User: One of the helices that ORF165, a protein from Trebouxiophyceae, offers to a binder carries a positively charged lysine, with greasy side chains nearby. What does a minibinder need to put against that lysine and its surroundings? These are the two chains.

Target, ORF165: MMGTDRSPIHPEWVTGFVDGEGCFSVGLSKNVKLKLGIEVRPSFSVSQGSASKQVMEELAAYFNHGSEQLRVDRYTLKYESRSAEHLRKVICPHFDSYPLRSQKVVDFLILKRVLDMMSKGEHRTGERLKDIVTIVYKMNLDPNSKSRRQHPIEYWLSILDRDAL

Starting binder: MSYKDLSLEEMAEKFGSKYGDKFLKFFGEKYPKLKEKLSESELEFAFKSLSNLDEKEFERFAEIFIDLYLN

Structure prediction before any mutation:
């Protein structure tokens, strides 16, 4: 019946682990049910890497989540948060206080800006959504991230320009 | 201590000395406007983050940060 008696996870350790295994992302998807036709999908994830299952459970708990936020991705666990509220109120404050030391800080900065714009409803207006699309395309510039964007930026901008007419 | 009381030169010494003239080049005339638009915590976050990055990463962060907050 005993849980773990481990020391509390250190916030700086969490940042160090995310520097290595984390990903800040803002996806775009076509959704005809939305007024402007584009869904903005912010997320934060952490791959297991070489960590134990127990460490991944501690990481989820550190971010106020249970094991339901751990999923098997191929052969390892992945923690993922997709709720804009959780990202704004839990994820962003952590990295504001315990800054990343890798180039992932750029992706965090963009994610934080997009979340702020979404909290103000700006993703629901054509001009501001166009701004979001523009800054999102500055994220994740490594070669593998480029292959994950299925469309050039013009695909999204043309959708928004049609609505402006 | 408030970071908004520091001049650009003082901020460069505090956070950006390892990049020499690049710190001043990227911020230059933009610093007063940046300082006006940012909260104290946003300014601290930006310059602490810059201090943790190598030269190539510094340039990328600085360009994107300026673009996002100055327009």
């Amino acid at each position: 019946m005993m849980g773990t008696d481990r020391s509390p996870i250190h916030p700086e350790w969490v940042t160090g682990f995310v520097d290595g295994e984390g990903c800040f992302s803002v996806g775009l998807s076509k959704n005809v049910k939305l007024k402007l036709g584009i869904e903005v999908r912010p997320s934060f994830s952490v791959s297991q890497g070489s960590a134990s299952k127990q460490v991944m459970e501690e990481l989820a708990a550190y971010f106020n989540h249970g094991s339901e936020q751990l999923r098997v991705d191929r052969y390892t666990l992945k923690y993922e948060s997709r709720s804009a509220e959780h990202l704004r109120k839990v994820i962003c404050p952590h990295f504001d206080s315990y800054p990343l030391r890798s180039q992932k800080v750029v992706d965090f900065l963009i994610l934080k800006r997009v979340l702020d714009m979404m909290s103000k409803g700006e993703h629901r207006t054509g001009e501001r959504l166009k701004d979001i699309v523009t800054i999102v395309y500055k994220m994740n510039l490594d070669p593998n991230s480029k292959s994950r964007r299925q469309h050039p930026i013009e695909y999204w901008l043309s959708i928004l320009d049609r609505d402006a007419l | 201590m408030s970071y908004k009381d520091l001049s650009l030169e003082e901020m460069a010494e505090k956070f950006g000395s390892k990049y020499g003239d690049k710190f001043l080049k990227f911020f230059g005339e933009k610093y007063p406007k940046l300082k006006e638009k940012l909260s104290e915590s946003e300014l601290e976050f930006a310059f602490k983050s810059l201090s943790n990055l190598d030269e190539k990463e510094f340039e990328r962060f600085a360009e994107i940060f300026i673009d996002l907050y100055l327009n």

Advisor: The lysine is the target's Lys138. In the starting pose, Asp67 of the binder forms a salt bridge with it. Nearby, binder residues Phe61, Ile64, Phe65 and Leu68 cover a nonpolar stretch of target helix that includes Val105, Val106, Leu109 and Ile110. Binder residues Phe45 and Asn52 reach the target's Asp96 and Arg101. The structures are computed, and so are the changes in binding: they are a model's predictions, not observations.

User: Start at that lysine, then. Residue 67 is in the binder's helix 4. What does the D67K mutant do?

Advisor: It is expected to reduce affinity, so the starting design stays the running best. Asp67 pairs its negative charge with the target's Lys138. Lys67 still lies against Lys138, but the salt bridge is gone, and Ile64 of the binder loses its packing on the target's Val106. The likely reason is charge: two positive side chains repel each other.

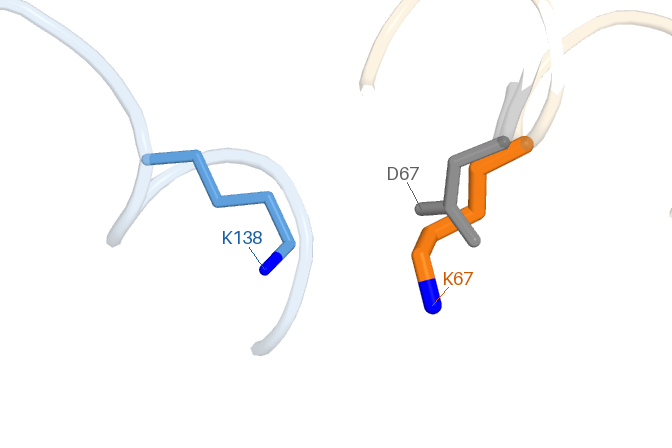
D67K beside the target's Lys138, with the old side chain gray, the new one orange and the target's residue blue. In every panel, a dashed line is a polar contact in that particular model; a bond that most other predictions lack is treated as absent in the text.

User: Consider a mutant with two replacements, S49T in helix 3 and D67E in helix 4.

Advisor: By the model, it is more likely to bind, and it becomes the running best. Ser49 makes only slight contact with the target's Pro99 and Val105, whereas Thr49 packs against Val105. Glu67 keeps the salt bridge to Lys138 and adds packing along that side chain. The binder's Lys48 also gains a hydrogen bond to the backbone of the target's Ser97 and rests on Pro99. A slightly larger side chain at each position plausibly helps, but the two replacements come together, so neither can claim the gain.

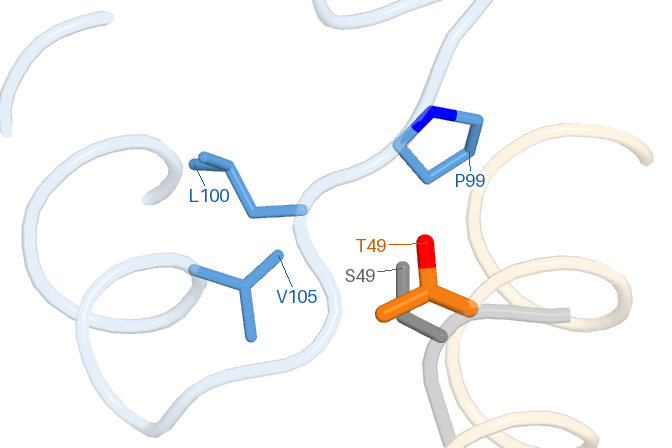
S49T near the target's Pro99, Leu100 and Val105.

User: With Thr49 and Glu67 in place, what do F61Y and I64L do together? Both positions are in helix 4.

Advisor: This mutant is predicted to destabilize the complex severely, and the running best is unchanged. Phe61 packs on the target's Val105, Val106 and Leu109, while Ile64 touches Val106, Ile110 and Lys138. For the mutant, the model finds no pose it can trust, so there are no new contacts to read. Tyr61 would bring a polar hydroxyl to a largely nonpolar patch, which may hurt. Leu64 remains nonpolar, and the pair doesn't show which replacement matters more.

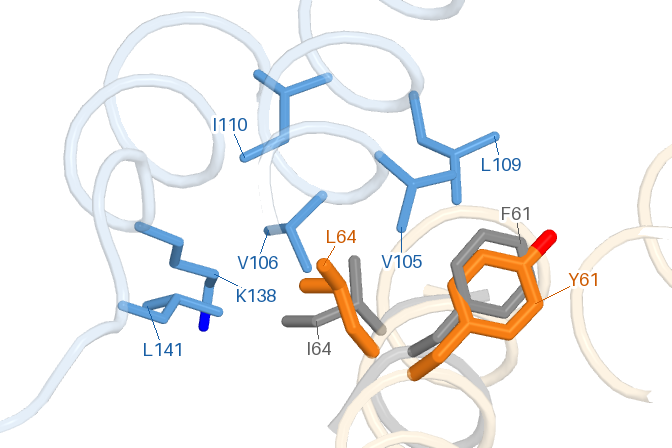
F61Y and I64L near the target's Val105, Val106, Leu109, Ile110, Lys138 and Leu141.

User: Move to residue 52, near the end of helix 3. What about N52K?

Advisor: Predicted binding is far weaker, so Asn52 stays. In the running best, Asn52 packs on the target's Arg101. Lys52 gives up that contact and forms a salt bridge with the target's Glu12 instead, while the binder's Leu53 picks up packing on Arg101. The new salt bridge evidently doesn't make up for the change. Placing a second positive charge near Arg101 is a plausible cause.

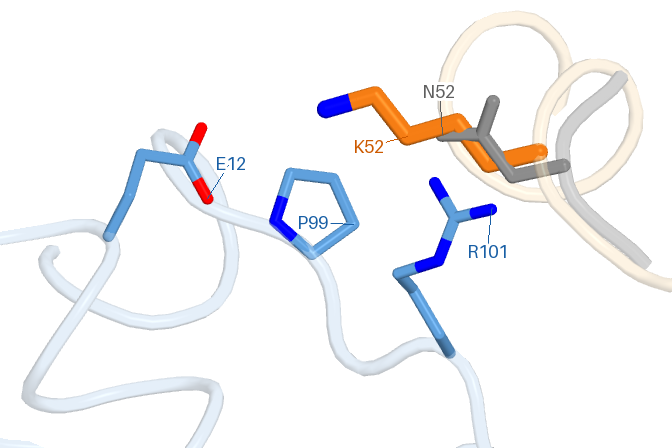
N52K near the target's Glu12, Pro99 and Arg101.

User: Residue 14 is in helix 1. Does K14M matter?

Advisor: Yes: this replacement is expected to enhance affinity, and the mutant is the new running best. Neither Lys14 nor Met14 has a steady contact with the target, so the interface contacts don't explain the gain.

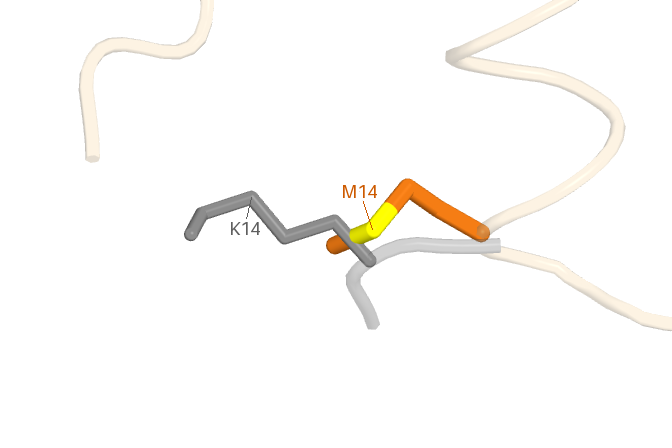
K14M, with the old binder laid onto the new pose; no target residue is close enough to be drawn.

User: Keeping Met14, take three replacements at once: N52D in helix 3, with F65L and E67I in helix 4.

Advisor: The mutant is much less likely to bind, by the model, and is not carried forward. Before the change, Asn52 hydrogen-bonds to and packs on the target's Arg101, Phe65 packs on Leu109, and Glu67 holds Lys138 through a salt bridge. Afterward the predicted pose is too uncertain to interpret. Ile67 has no charge to offer Lys138, which probably contributes, but the blame can't be divided among the three.

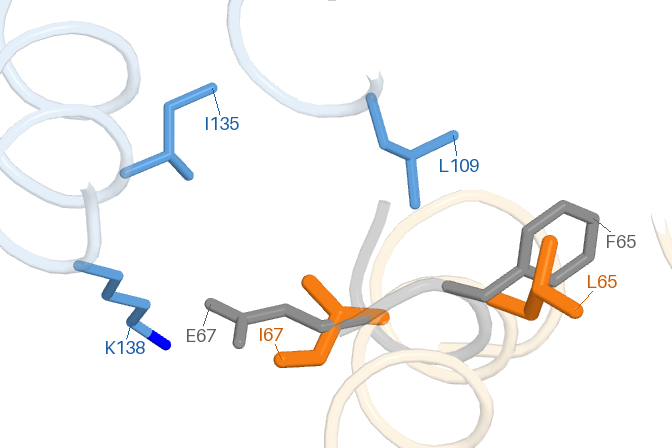
E67I and F65L, with the mutant laid onto the running best's pose, near the target's Leu109, Ile135 and Lys138.

User: Another triple mutant, all in helix 4: R60I, F65Q and E67K.

Advisor: A large loss of affinity is expected, and the running best holds. There, Arg60 packs on the target's Val106 and hydrogen-bonds to the backbone of Lys138, Phe65 covers Leu109, and Glu67 pairs with Lys138. None of these contacts can be traced in the mutant, whose placement the model leaves unresolved. Lys67 would again set positive against positive, a likely part of the problem. How much Ile60 and Gln65 add is unknown.

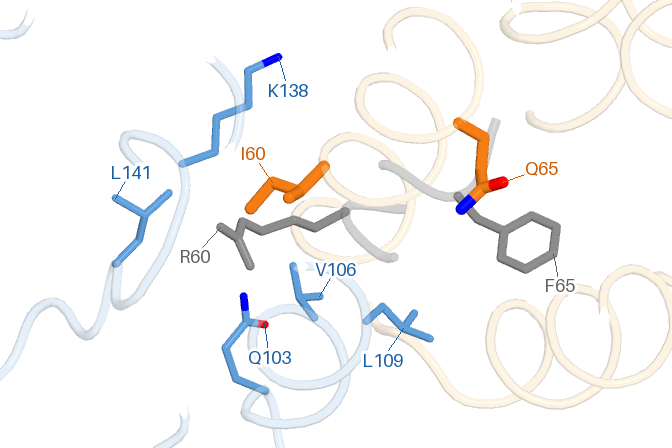
R60I and F65Q near the target's Gln103, Val106, Leu109, Lys138 and Leu141.

User: Return to helix 3 for a single replacement, T49M.

Advisor: It is predicted to destabilize the complex strongly, so Thr49 remains. Thr49 packs on the target's Val105. With Met49 the model no longer settles on a dependable pose. Since this is the only change, the loss belongs to it. Methionine is nonpolar but considerably larger than threonine, so size is the likelier trouble.

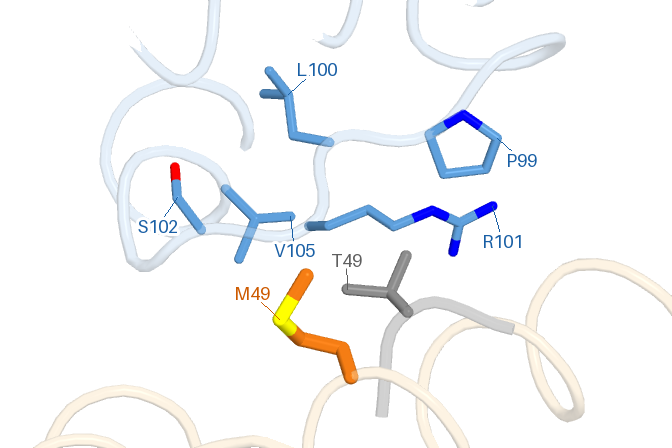
T49M near the target's Pro99, Leu100, Arg101, Ser102 and Val105.

User: What if F45Y and N52D in helix 3 are combined with F61R in helix 4?

Advisor: Predicted binding is much weaker, and the mutant is set aside. Phe45 packs on the target's Asp96, Pro99 and Phe108; Asn52 contacts Arg101; Phe61 lies on Val105, Val106 and Leu109. The mutant yields no reliable arrangement to compare. Arg61 would put a charge against that nonpolar group, a plausible source of harm, but the mutant doesn't isolate it from the other two replacements.

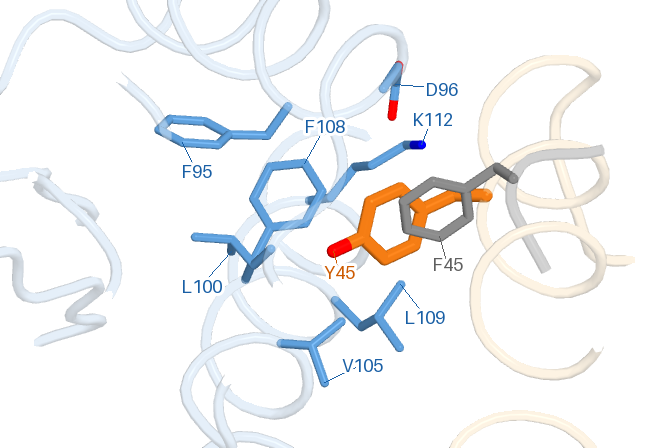
F45Y near the target's Phe95, Asp96, Leu100, Val105, Phe108, Leu109 and Lys112.

User: And E67R alone, back in helix 4?

Advisor: Affinity is expected to fall sharply, so the running best keeps Glu67. Glu67 packs on the target's Lys138 and forms a salt bridge with it. The model can't place the Arg67 mutant with confidence. Arginine is positive, as lysine is, so repulsion from Lys138 is again the simplest reading.

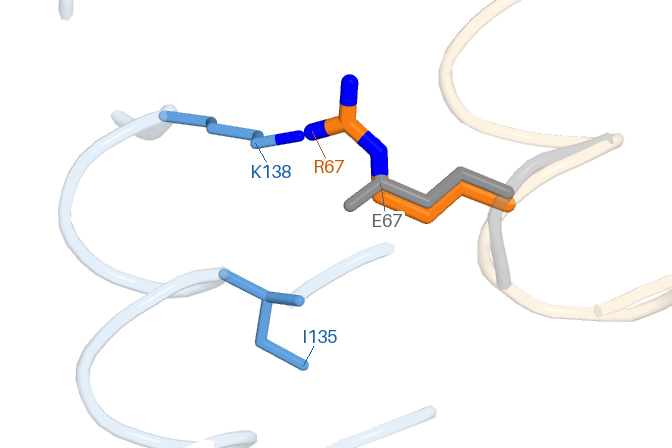
E67R, with the mutant laid onto the running best's pose, near the target's Ile135 and Lys138.

User: Now K48L and T49V in helix 3, together with L68M in helix 4.

Advisor: By the model, this mutant is far less likely to bind, and nothing from it is kept. In this running best, Lys48 only grazes the target's Pro99, Thr49 packs on Val105, and Leu68 packs on Leu109, Ile110, Arg113 and Ile135. The mutant's contacts are unavailable because its pose is not trustworthy. All three new side chains are nonpolar, so greasiness alone evidently isn't enough, but the cause can't be pinned to one position.

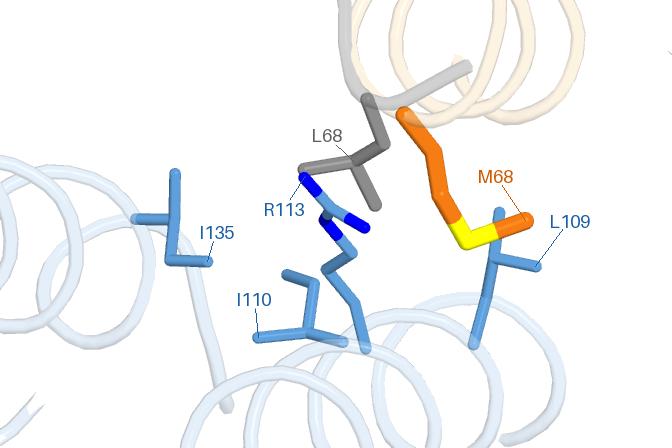
L68M, with the mutant laid onto the running best's pose, near the target's Leu109, Ile110, Arg113 and Ile135.

User: Does residue 65 in helix 4 tolerate a different nonpolar side chain, as in F65I?

Advisor: The prediction is a severe loss of binding, and Phe65 stays. Phe65 packs on the target's Leu109, while the Ile65 mutant gives no pose firm enough to describe. Isoleucine is nonpolar too, but smaller and without an aromatic ring. This single replacement suggests that the ring's size and flat surface matter here.

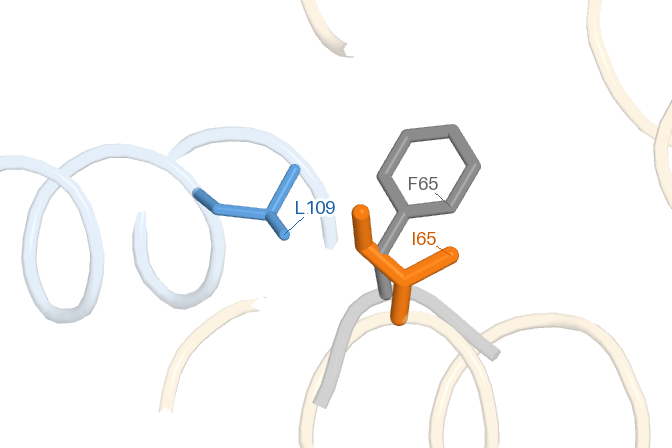
F65I near the target's Leu109.

User: Try F45Y in helix 3 with E57N and I64M in helix 4.

Advisor: This mutant is predicted to stabilize the complex, and it becomes the running best. Tyr45 keeps Phe45's packing on the target's Asp96, Pro99 and Phe108, and Asn57 keeps Glu57's contact with Gln103. Met64 retains Val106, Ile110 and Lys138 and adds Leu109. The binder's Leu53 also gains packing on Arg101. There are costs: Thr49 no longer packs on Val105, and Arg60 loses both its packing on Val106 and its hydrogen bond to the backbone of Lys138. Methionine's longer nonpolar chain may help offset them, though the three replacements aren't separated.

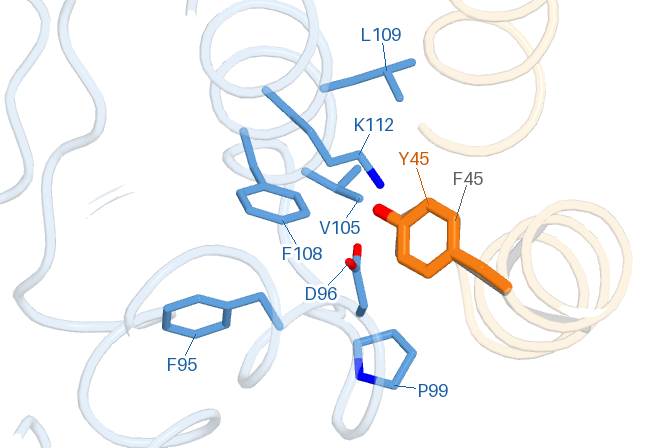
F45Y near the target's Phe95, Asp96, Pro99, Val105, Phe108, Leu109 and Lys112.

User: The surroundings have changed, so how does T49M fare in this background?

Advisor: It is still expected to reduce affinity greatly, and Thr49 is retained. Here Thr49 has only light contact with the target's Pro99, Leu100 and Val105. Met49 packs on Pro99 and Val105, so it appears to gain contact while the prediction gets much worse. The contacts don't explain that. Methionine's extra bulk remains a possible reason.

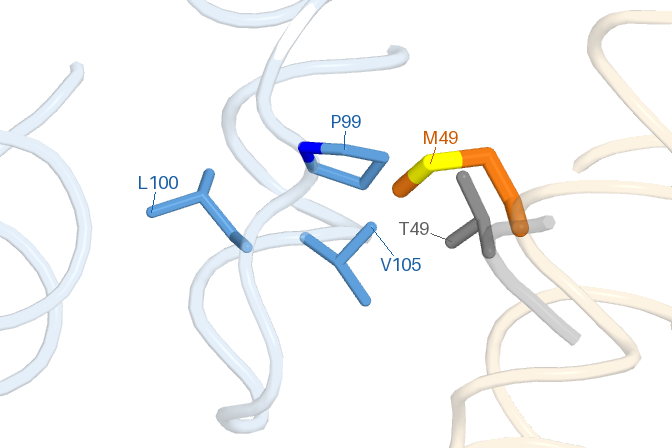
T49M near the target's Pro99, Leu100 and Val105.

User: Next, Y45K in helix 3 with E67R and L68H in helix 4.

Advisor: Predicted binding drops steeply, leaving the running best in place. The binder also shifts on the target. Tyr45's packing on Asp96, Pro99 and Phe108 disappears, and Lys45 finds no steady partner. Arg67 trades Lys138 for a salt bridge with the target's Asp131. His68 packs on Arg113, Met117, Asp131 and Ile135, but loses Leu68's contacts with Leu109 and Ile110. Around them, Asn52 gives up Arg101, its backbone now hydrogen-bonding to Gln103, and Leu53 swaps Arg101 and Val105 for Gln103 and Val106. Losing nonpolar cover probably hurts, but the replacements share the result.

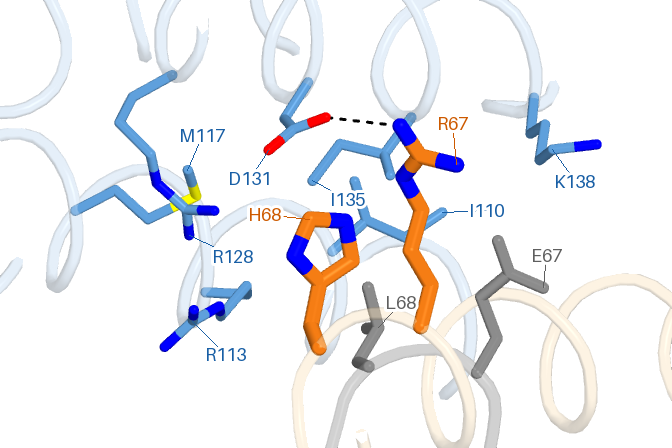
L68H and E67R near the target's Ile110, Arg113, Met117, Arg128, Asp131, Ile135 and Lys138.

User: What about K48L in helix 3 with N57H in helix 4?

Advisor: The model expects a much less stable complex, so this mutant is not adopted. Lys48 hydrogen-bonds to the backbone of the target's Ser97 and packs on Pro99; Leu48 cannot make that side-chain hydrogen bond and barely meets Pro99. His57 keeps Asn57's contact with Gln103 and adds Ser102. The lost polar contact at 48 is a reasonable suspect, but His57 can't be cleared.

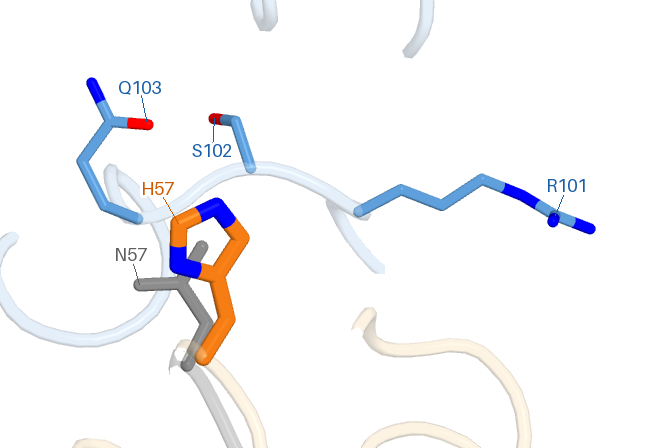
N57H near the target's Arg101, Ser102 and Gln103.

User: Which design is the overall best, then?

Advisor: The mutant that brought in Tyr45, Asn57 and Met64, on top of Met14, Thr49 and Glu67. Its predicted binding is far stronger than the starting design's, and the model is confident of its interface.

Overall best binder: MSYKDLSLEEMAEMFGSKYGDKFLKFFGEKYPKLKEKLSESELEYAFKTLSNLDEKNFERFAEMFIELYLN

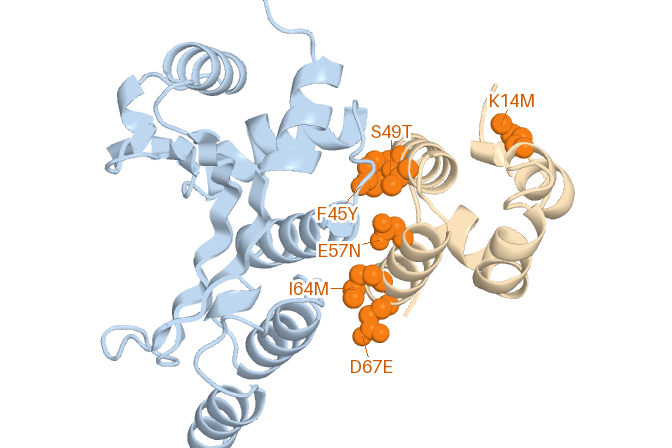
The whole final complex, target pale blue and binder pale orange, with the side chains that differ from the start as orange spheres.

User: What does this target want from a binder?

Advisor: The predictions favor a negative side chain at 67, facing the target's Lys138. Lysine and arginine each look worse there on their own; glutamate's edge over aspartate is not isolated. They also favor phenylalanine at 65 against Leu109, since isoleucine alone is predicted to be much worse.

At 49, keep the side chain small: threonine serves well, and methionine fails in two backgrounds. At 52, asparagine suits the neighborhood of Arg101, and lysine should be avoided. Aspartate there appears only in losing combinations, so its own effect is open.

The rest of the nonpolar surface favors Phe61 and Leu68, with isoleucine or methionine at 64. Replacements at 61 and 68 lose only in company, so those preferences are less certain. Position 45 accepts phenylalanine or tyrosine against Asp96, Pro99 and Phe108; lysine loses its contacts there, within a losing combination. Lys48 is worth keeping for Ser97 and Pro99, as both mutants with leucine there do badly, though never with leucine alone. Asparagine at 57 keeps contact with Gln103. Met14 is favored too, for reasons the interface doesn't reveal.